# Engineering a Nanobody Against a Putative Restriction Endonuclease

The target was a cyanobacterial protein containing a putative restriction endonuclease domain. Its binding site combined charged helical surfaces with loops bearing lysines and phenylalanines. Every structure and binding outcome described here was computed by a model, not measured in an experiment.

Target sequence, possibly a single domain: MVEAVSQLMTLEEFWDWYPDGYGRYELRNGVPIEMQPTGTHGQVGGFLSAELVVEIKRLQLPYIIPLEALIKPINTDKSAYNPDVTVLDQTALEDEPFWKKRSTITFGKSIRVAIEVVSTNWRDDYGHKLMDYEALGIPEYWIVDYLGLGGRRYIGSPKQPTFSVYQLVDGEYQGQQFRGSDRVISPTFPELNLTAEQVFAAGM

Starting nanobody: QVQLVESGGGLVQAGGSLRLSCAASGFTSSILLMAWYRQAPGKEREWVAAIETKDGDTKYADSVKGRFTISRDNAKNTVYLQMNSLKPEDTAVYYCYVMSASQYWGQGTQVTVSA

Backbone model:
Amino acid sequence: MVEAVSQLMTLEEFWDWYPDGYGRYELRNGVPIEMQPTGTHGQVGGFLSAELVVEIKRLQLPYIIPLEALIKPINTDKSAYNPDVTVLDQTALEDEPFWKKRSTITFGKSIRVAIEVVSTNWRDDYGHKLMDYEALGIPEYWIVDYLGLGGRRYIGSPKQPTFSVYQLVDGEYQGQQFRGSDRVISPTFPELNLTAEQVFAAGM
Amino acid sequence: QVQLVESGGGLVQAGGSLRLSCAASGFTSSILLMAWYRQAPGKEREWVAAIETKDGDTKYADSVKGRFTISRDNAKNTVYLQMNSLKPEDTAVYYCYVMSASQYWGQGTQVTVSA
């Protein structure tokens, strides 16, 4: 007799399970994971959100940055990601079947930029999230490694704080990395005037 | 294997009606939503209407509210789009869309509304 020893959660069950309040969660291969950022991690995400909102307003772009957005990968109902910062195209949200009720995005065209601020779980950011966001067709993906935690194959040796921008080109992400006084280059925000070290300093 | 079989498209005069259907089969996971999208020549594919399978909640694009009705037959996993008061601007290829664990698109059915 084979007993079912795990109850892996589907996206629909995750939506019904999602608690009211201030906690933020992701669904990863059927397991709900509470996101518990440090204060400095939150300062980096908060700084980026503020700088991008200022730029959005200055240029009158039809983008919004919600407090939270879930992203469903294209080939599973057992995962839902919750990036630290998500820049949405407000004009595309009418086409999103689960946005109004479930705060969930299912089409990559609805997202201008997904942004992860790196923590000790950096393998997720450089690994399966990068691949899933690429497959979903998200135009840009930023990995903000303000502590230089990422693996050497991703951020080099010796490790140092690294701001990675992946741009979707012909269905595949192509990455650029910015460090120190490098100005961050983003096709979505071509006039953005931020250096990598300014972003990292928000978490110091 | 997953199959979406669309039918009901065709040529109709402005003011007329058509009923599209899409029969979904071969799903091993629960269907979360069934919907219709459309794409006119030279334009991007756009959402038309959706129905959530659990609650039966329906939603419509502003351009079709009051003229189109989405419904489904739970026993057959079939979604319908009743299109009334058709206009030439409704001319497009209409695509059935089904979301479960993955997302599935039908092959499309042509709807042409003559003036």

Residues are numbered sequentially along each chain, without an antibody numbering scheme. Initially, the nanobody's CDR2 loop formed salt bridges with target Lys101 and Asp16, while CDR3 lay along target Lys72, Thr76 and Asp77 and reached Phe107. Each round altered the template, meaning the best design so far, and was judged against it.

## The CDR3 and CDR2 loops

In round 1, changing nanobody serine 100 to leucine was strongly disfavored by the calculation. This CDR3 serine had only grazed target Lys72 and Asp77, yet the variant could not be placed reliably. Leucine may have been too bulky for the loop's conformation, and the starting design remained the template.

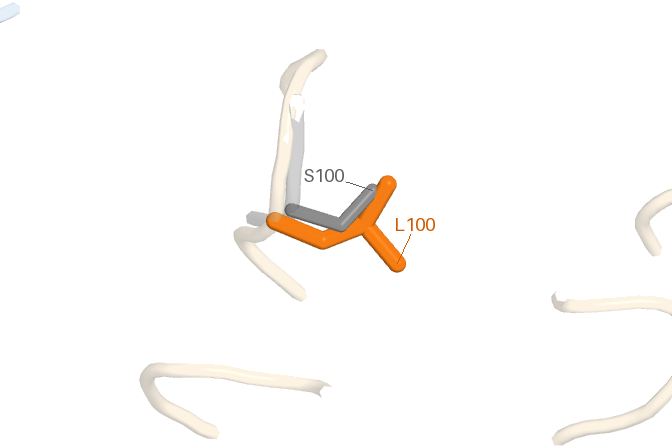
Serine 100 to leucine, with the old side chain gray and the new one orange; target residues, blue in other close-ups, are too distant to appear. Only one of the repeated predictions is pictured each time, with dashes for its possible hydrogen bonds; the discussion ignores those that don't recur across predictions.

Round 2 changed aspartate 55 to asparagine and serine 102 to methionine, and computed binding went down. Nanobody Asp55 had paired with target Lys101, while Ser102 had brushed target Lys72, Ile74 and Asn75. The variant had no dependable binding orientation and was dropped. Lost charge, added bulk or both could have been responsible.

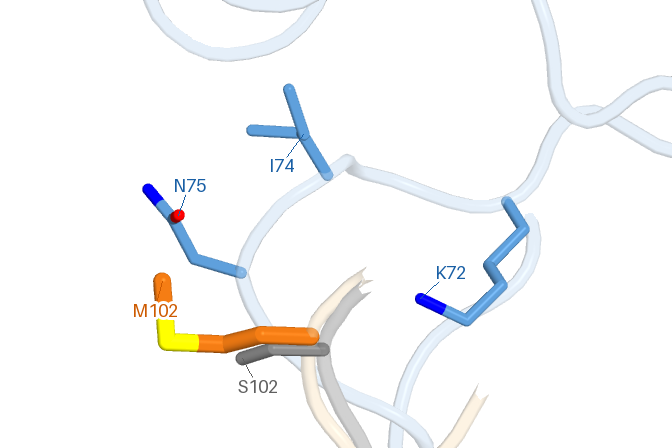
Serine 102 to methionine, beside target Lys72, Ile74 and Asn75.

Round 3 changed lysine 59 to valine in CDR2, leaving computed binding about level. The lysine had skimmed target Glu96 and Pro97, whereas valine made no lasting contact. New links from nanobody Glu52 to target Arg102 and from Ala101 to target Asn75 brought no net gain, so the template stood.

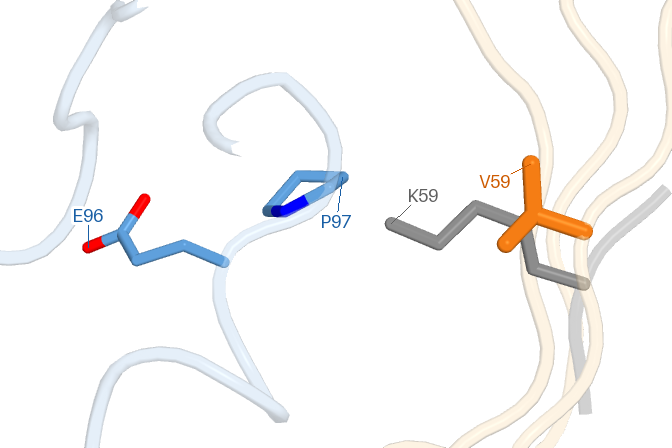
Lysine 59 to valine, near target Glu96 and Pro97.

## The surface around target Pro97, Phe98 and Lys101

Round 4 changed leucine 33 to tyrosine in CDR1, and computed binding was essentially unchanged. Both side chains rested against target Pro97 and Phe98, suggesting room for either an aliphatic or an aromatic group. Nanobody Leu32 gained contact with Phe98, but framework residues Tyr37 and Trp47 lost packing. Leucine was kept.

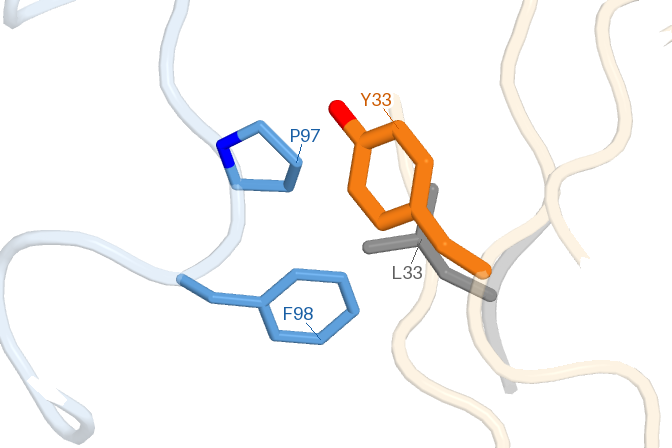
Leucine 33 to tyrosine, against target Pro97 and Phe98.

Round 5 combined glutamate 52 to tryptophan with threonine 53 to valine, a pair favored by the calculation. In CDR2, Glu52 had touched target Phe98 and formed a salt bridge with target Lys101. Tryptophan instead lay against Pro97, Phe98 and Lys101 and hydrogen-bonded to the Pro97 backbone. Its broad ring plausibly repaid the lost charge pair, which nanobody Asp55 and Asp57 could still supply. Position 53 made no persistent contact in either form, but its contribution was not tested separately. Both replacements entered the template.

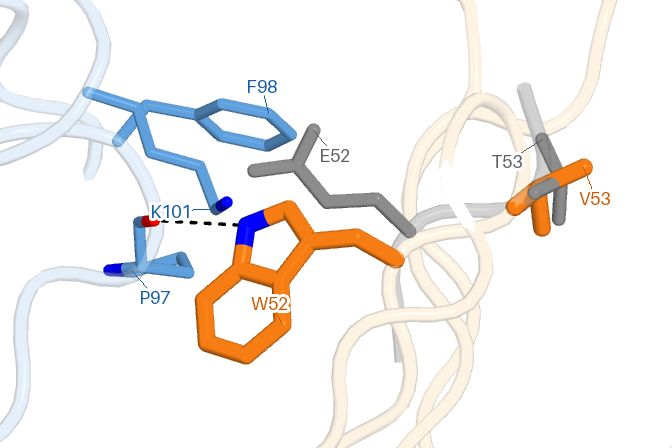
Glutamate 52 to tryptophan and threonine 53 to valine, with target Pro97, Phe98 and Lys101.

## The loops facing target Lys72 and Lys101

In round 6, serine 100 to arginine sent computed binding sharply down. The nanobody serine had sat at the edge of target Lys72, and no reliable complex emerged with arginine. Charge repulsion was possible, but neutral leucine's similar result made size the simpler explanation. Serine stayed.

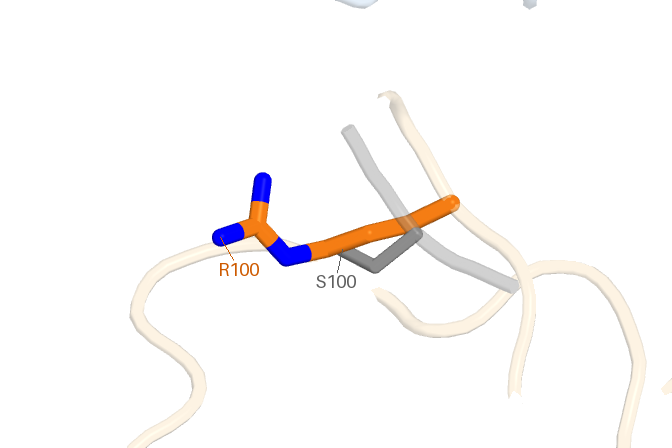
Serine 100 to arginine, overlaid on the template's pose, with no target residue near enough to draw.

Round 7 lengthened aspartate 57 to glutamate in CDR2, and the calculation disfavored it. The salt bridge to target Lys101 survived, but nanobody Trp52 lost its packing against that lysine and Leu32 lost target Phe98. Although other contacts formed, including some with target Asp95, the longer acid may have disturbed the arrangement around the tryptophan. Aspartate was retained.

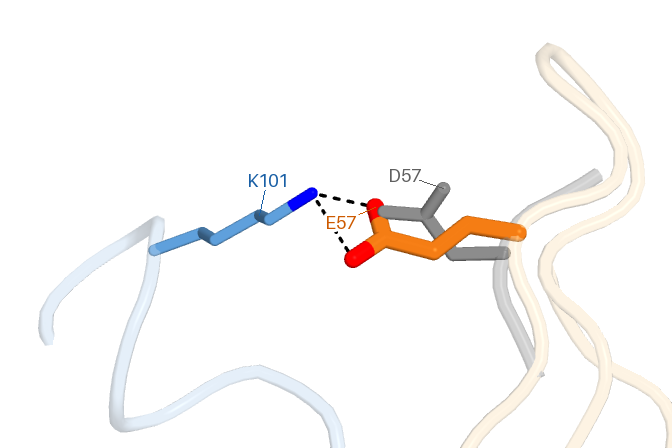
Aspartate 57 to glutamate, beside target Lys101.

Round 8 changed serine 100 to phenylalanine, and computed binding fell steeply. Serine's light touch on target Lys72 gave way to an uncertain placement of the whole nanobody, and the variant was discarded. Aliphatic, charged and aromatic side chains had now fared alike here, pointing to a shortage of space.

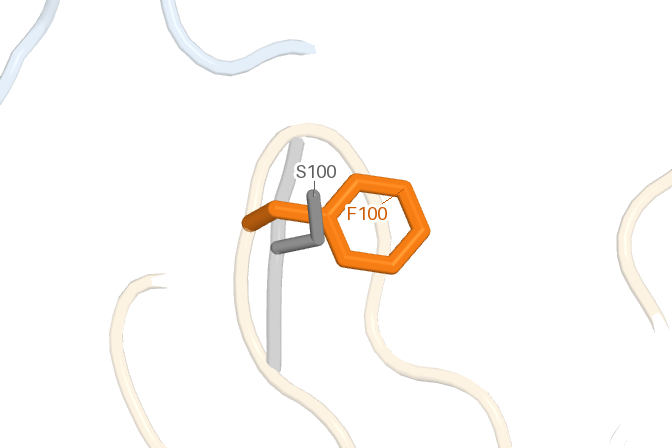
Serine 100 to phenylalanine, with no target residue within drawing range.

## CDR3 from target Lys72 to Phe107

With serine 102 to glycine in round 9, computed binding went up. Serine had lightly contacted target Lys72 and Asn75, and glycine did little more, also brushing Ile74. Its neighbors gained, however: the Ser100 backbone hydrogen-bonded to target Lys72, and Gln103 settled against target Phe107. Glycine's flexibility probably let CDR3 seat more closely, and the variant became the template.

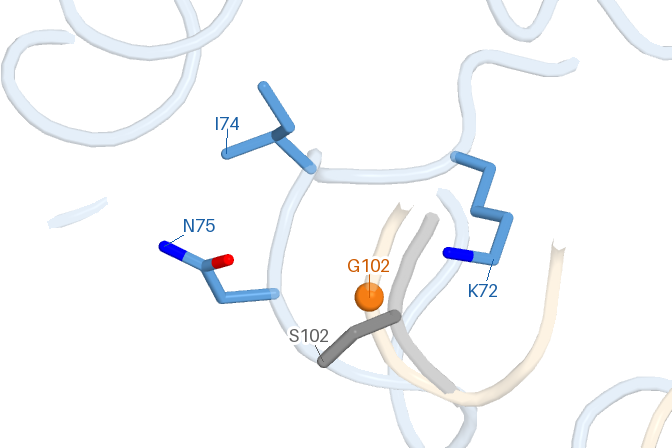
Serine 102 to glycine, near target Lys72, Ile74 and Asn75.

Round 10 paired methionine 99 to tyrosine with alanine 101 to lysine, which the calculation strongly disfavored. Nanobody Met99 had nestled against target Phe98 and Thr106. Ala101 had touched target Thr76 and Asp77 while its backbone bonded to Lys72 and Thr76. No trustworthy pose remained, and neither replacement was kept. Either larger residue could have crowded this close approach.

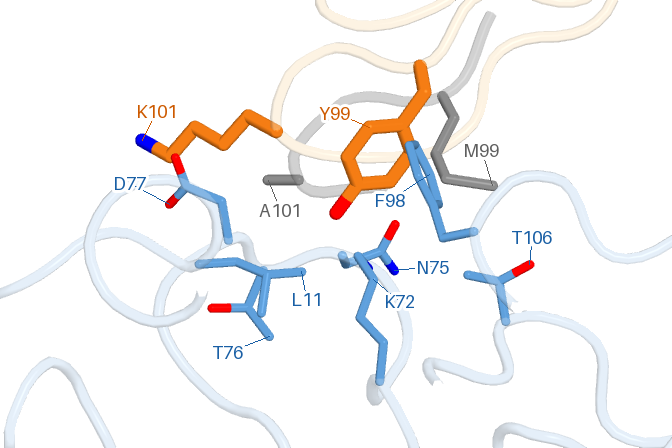
Methionine 99 to tyrosine and alanine 101 to lysine, with target Leu11, Lys72, Asn75, Thr76, Asp77, Phe98 and Thr106.

Round 11 changed serine 100 to threonine and alanine 101 to isoleucine, and computed binding dropped far below the template's. Both original residues had used their backbones to bond to target Lys72, whereas the variant found no settled position. Threonine and isoleucine branch next to the backbone and may have distorted it, although their effects were not separated. The template was unchanged.

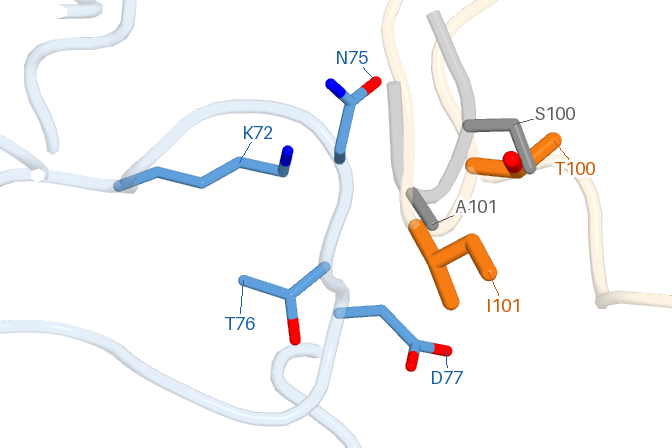
Serine 100 to threonine and alanine 101 to isoleucine, with target Lys72, Asn75, Thr76 and Asp77.

In round 12, tyrosine 97 to phenylalanine at the base of CDR3 was favored by the calculation. Both rings lay against target Phe107, and nanobody Met99 now joined that contact. Removing the hydroxyl presumably suited this nonpolar cluster, and phenylalanine was carried forward.

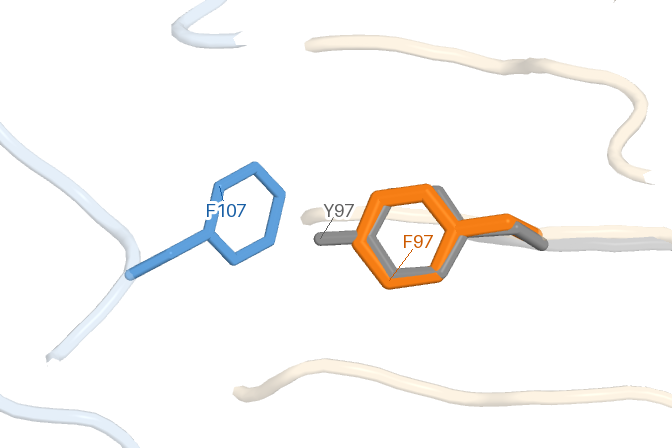
Tyrosine 97 to phenylalanine, against target Phe107.

## The target loop from Lys72 to Asp77

Round 13 changed alanine 101 to aspartate and returned glycine 102 to serine, and computed binding rose. Nanobody Asp101 preserved the backbone bonds to target Lys72 and Thr76 and added one to Asn75. It no longer rested on target Asp77, which instead gained a hydrogen bond from Ser29 in CDR1. Position 102 remained a glancing contact. Since glycine had earlier been preferred to serine, aspartate was the likelier contributor, perhaps helped by the positive Lys72 nearby, but it was not tested alone. The pair became the template.

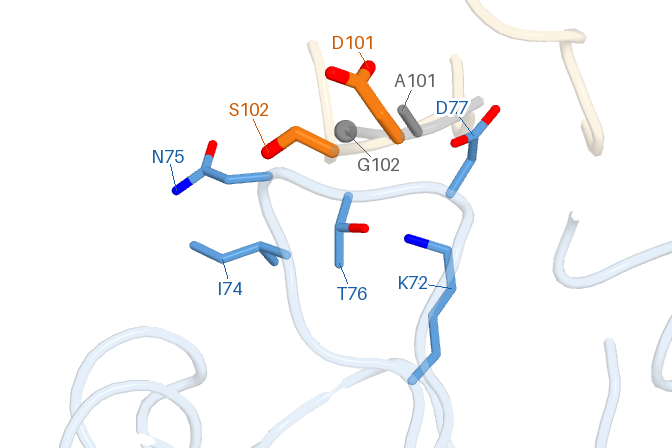
Alanine 101 to aspartate and glycine 102 to serine, with target Lys72, Ile74, Asn75, Thr76 and Asp77.

Round 14 joined leucine 32 to isoleucine with aspartate 101 to arginine and was heavily disfavored by the calculation. Nanobody Leu32 had fitted among target Glu12, Trp15, Lys72 and Phe98, while Asp101 had secured the neighboring loop. The variant lacked a credible docking arrangement and was set aside. Altered branching at position 32, or a long positive side chain near Lys72, could have explained this.

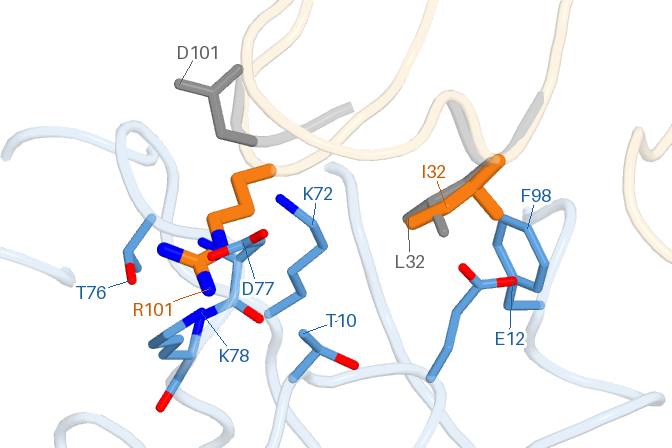
Leucine 32 to isoleucine and aspartate 101 to arginine, overlaid on the template's pose, with target Thr10, Glu12, Lys72, Thr76, Asp77, Lys78 and Phe98.

In round 15, aspartate 55 to asparagine together with aspartate 101 to threonine drove computed binding far down. The replacements removed one acid paired with target Lys101 and another whose backbone held target Lys72, Asn75 and Thr76. The model could not position the variant with confidence, leaving the cause open, and both aspartates stayed.

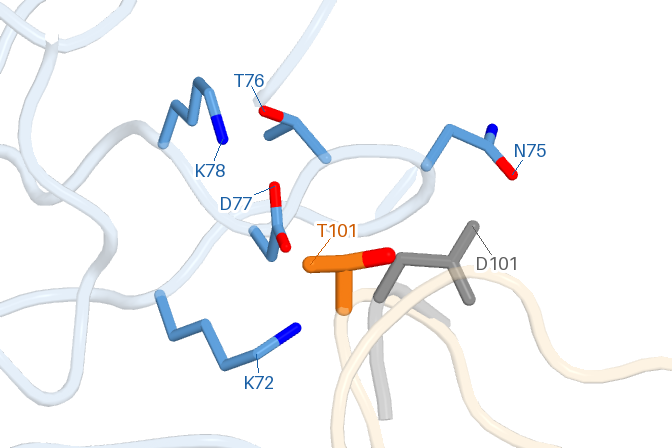
Aspartate 101 to threonine, overlaid on the template's pose, with target Lys72, Asn75, Thr76, Asp77 and Lys78.

Round 16 changed only aspartate 101 to threonine, and the calculation strongly disfavored it. Threonine kept the backbone bonds to target Lys72 and Thr76 but lost Asn75, and leaned on Asp77 instead of Thr76. Nanobody Ser29 let go of Asp77, and Lys59 lost its bond to the target Glu94 backbone. This replacement was therefore enough for a large loss without any change at position 55. Because uncharged alanine had been tolerated, threonine's branched shape probably mattered as well as the missing charge. It was not adopted.

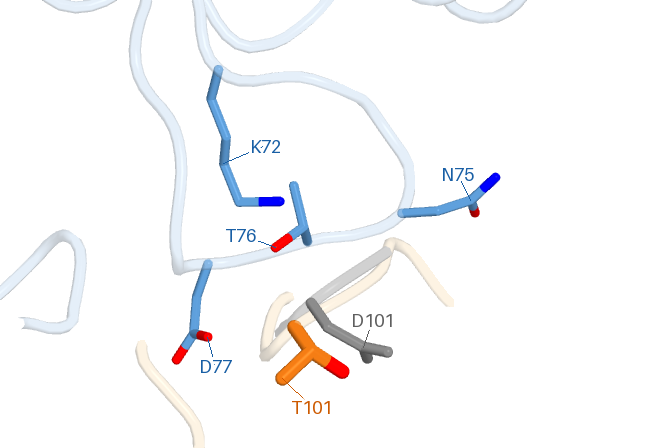
Aspartate 101 to threonine, with target Lys72, Asn75, Thr76 and Asp77.

## The whole interface

The best design came from round 13, with computed binding far above the start and a confidently predicted interface. It differed from the starting nanobody at Trp52, Val53, Phe97 and Asp101.

Final nanobody: QVQLVESGGGLVQAGGSLRLSCAASGFTSSILLMAWYRQAPGKEREWVAAIWVKDGDTKYADSVKGRFTISRDNAKNTVYLQMNSLKPEDTAVYYCFVMSDSQYWGQGTQVTVSA

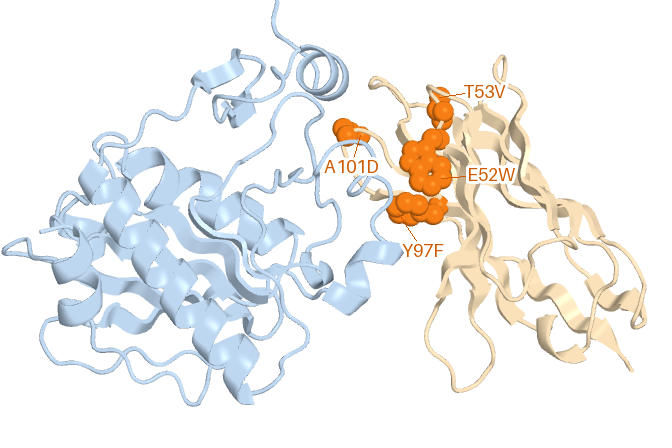
The final complex, with the target pale blue, the nanobody pale orange and side chains that differ from the start as orange spheres.

The predictions favored nonpolar coverage of target Pro97 and Phe98 by nanobody Leu32, Leu33 and Trp52, the last introduced alongside Val53. At target Phe107, they preferred phenylalanine to tyrosine at nanobody position 97, with Met99 adjacent. Target Lys101 was met by Asp55 and Asp57, with the shorter acid preferred at 57, and target Asp16 by Lys54.

Along target Lys72 to Asp77, the predictions favored backbone hydrogen bonds from a compact CDR3: serine at 100, aspartate or alanine at 101, and glycine or serine at 102. They argued against bulk at 100 and threonine at 101, and, less certainly because other replacements accompanied them, against isoleucine or long positive side chains at 101.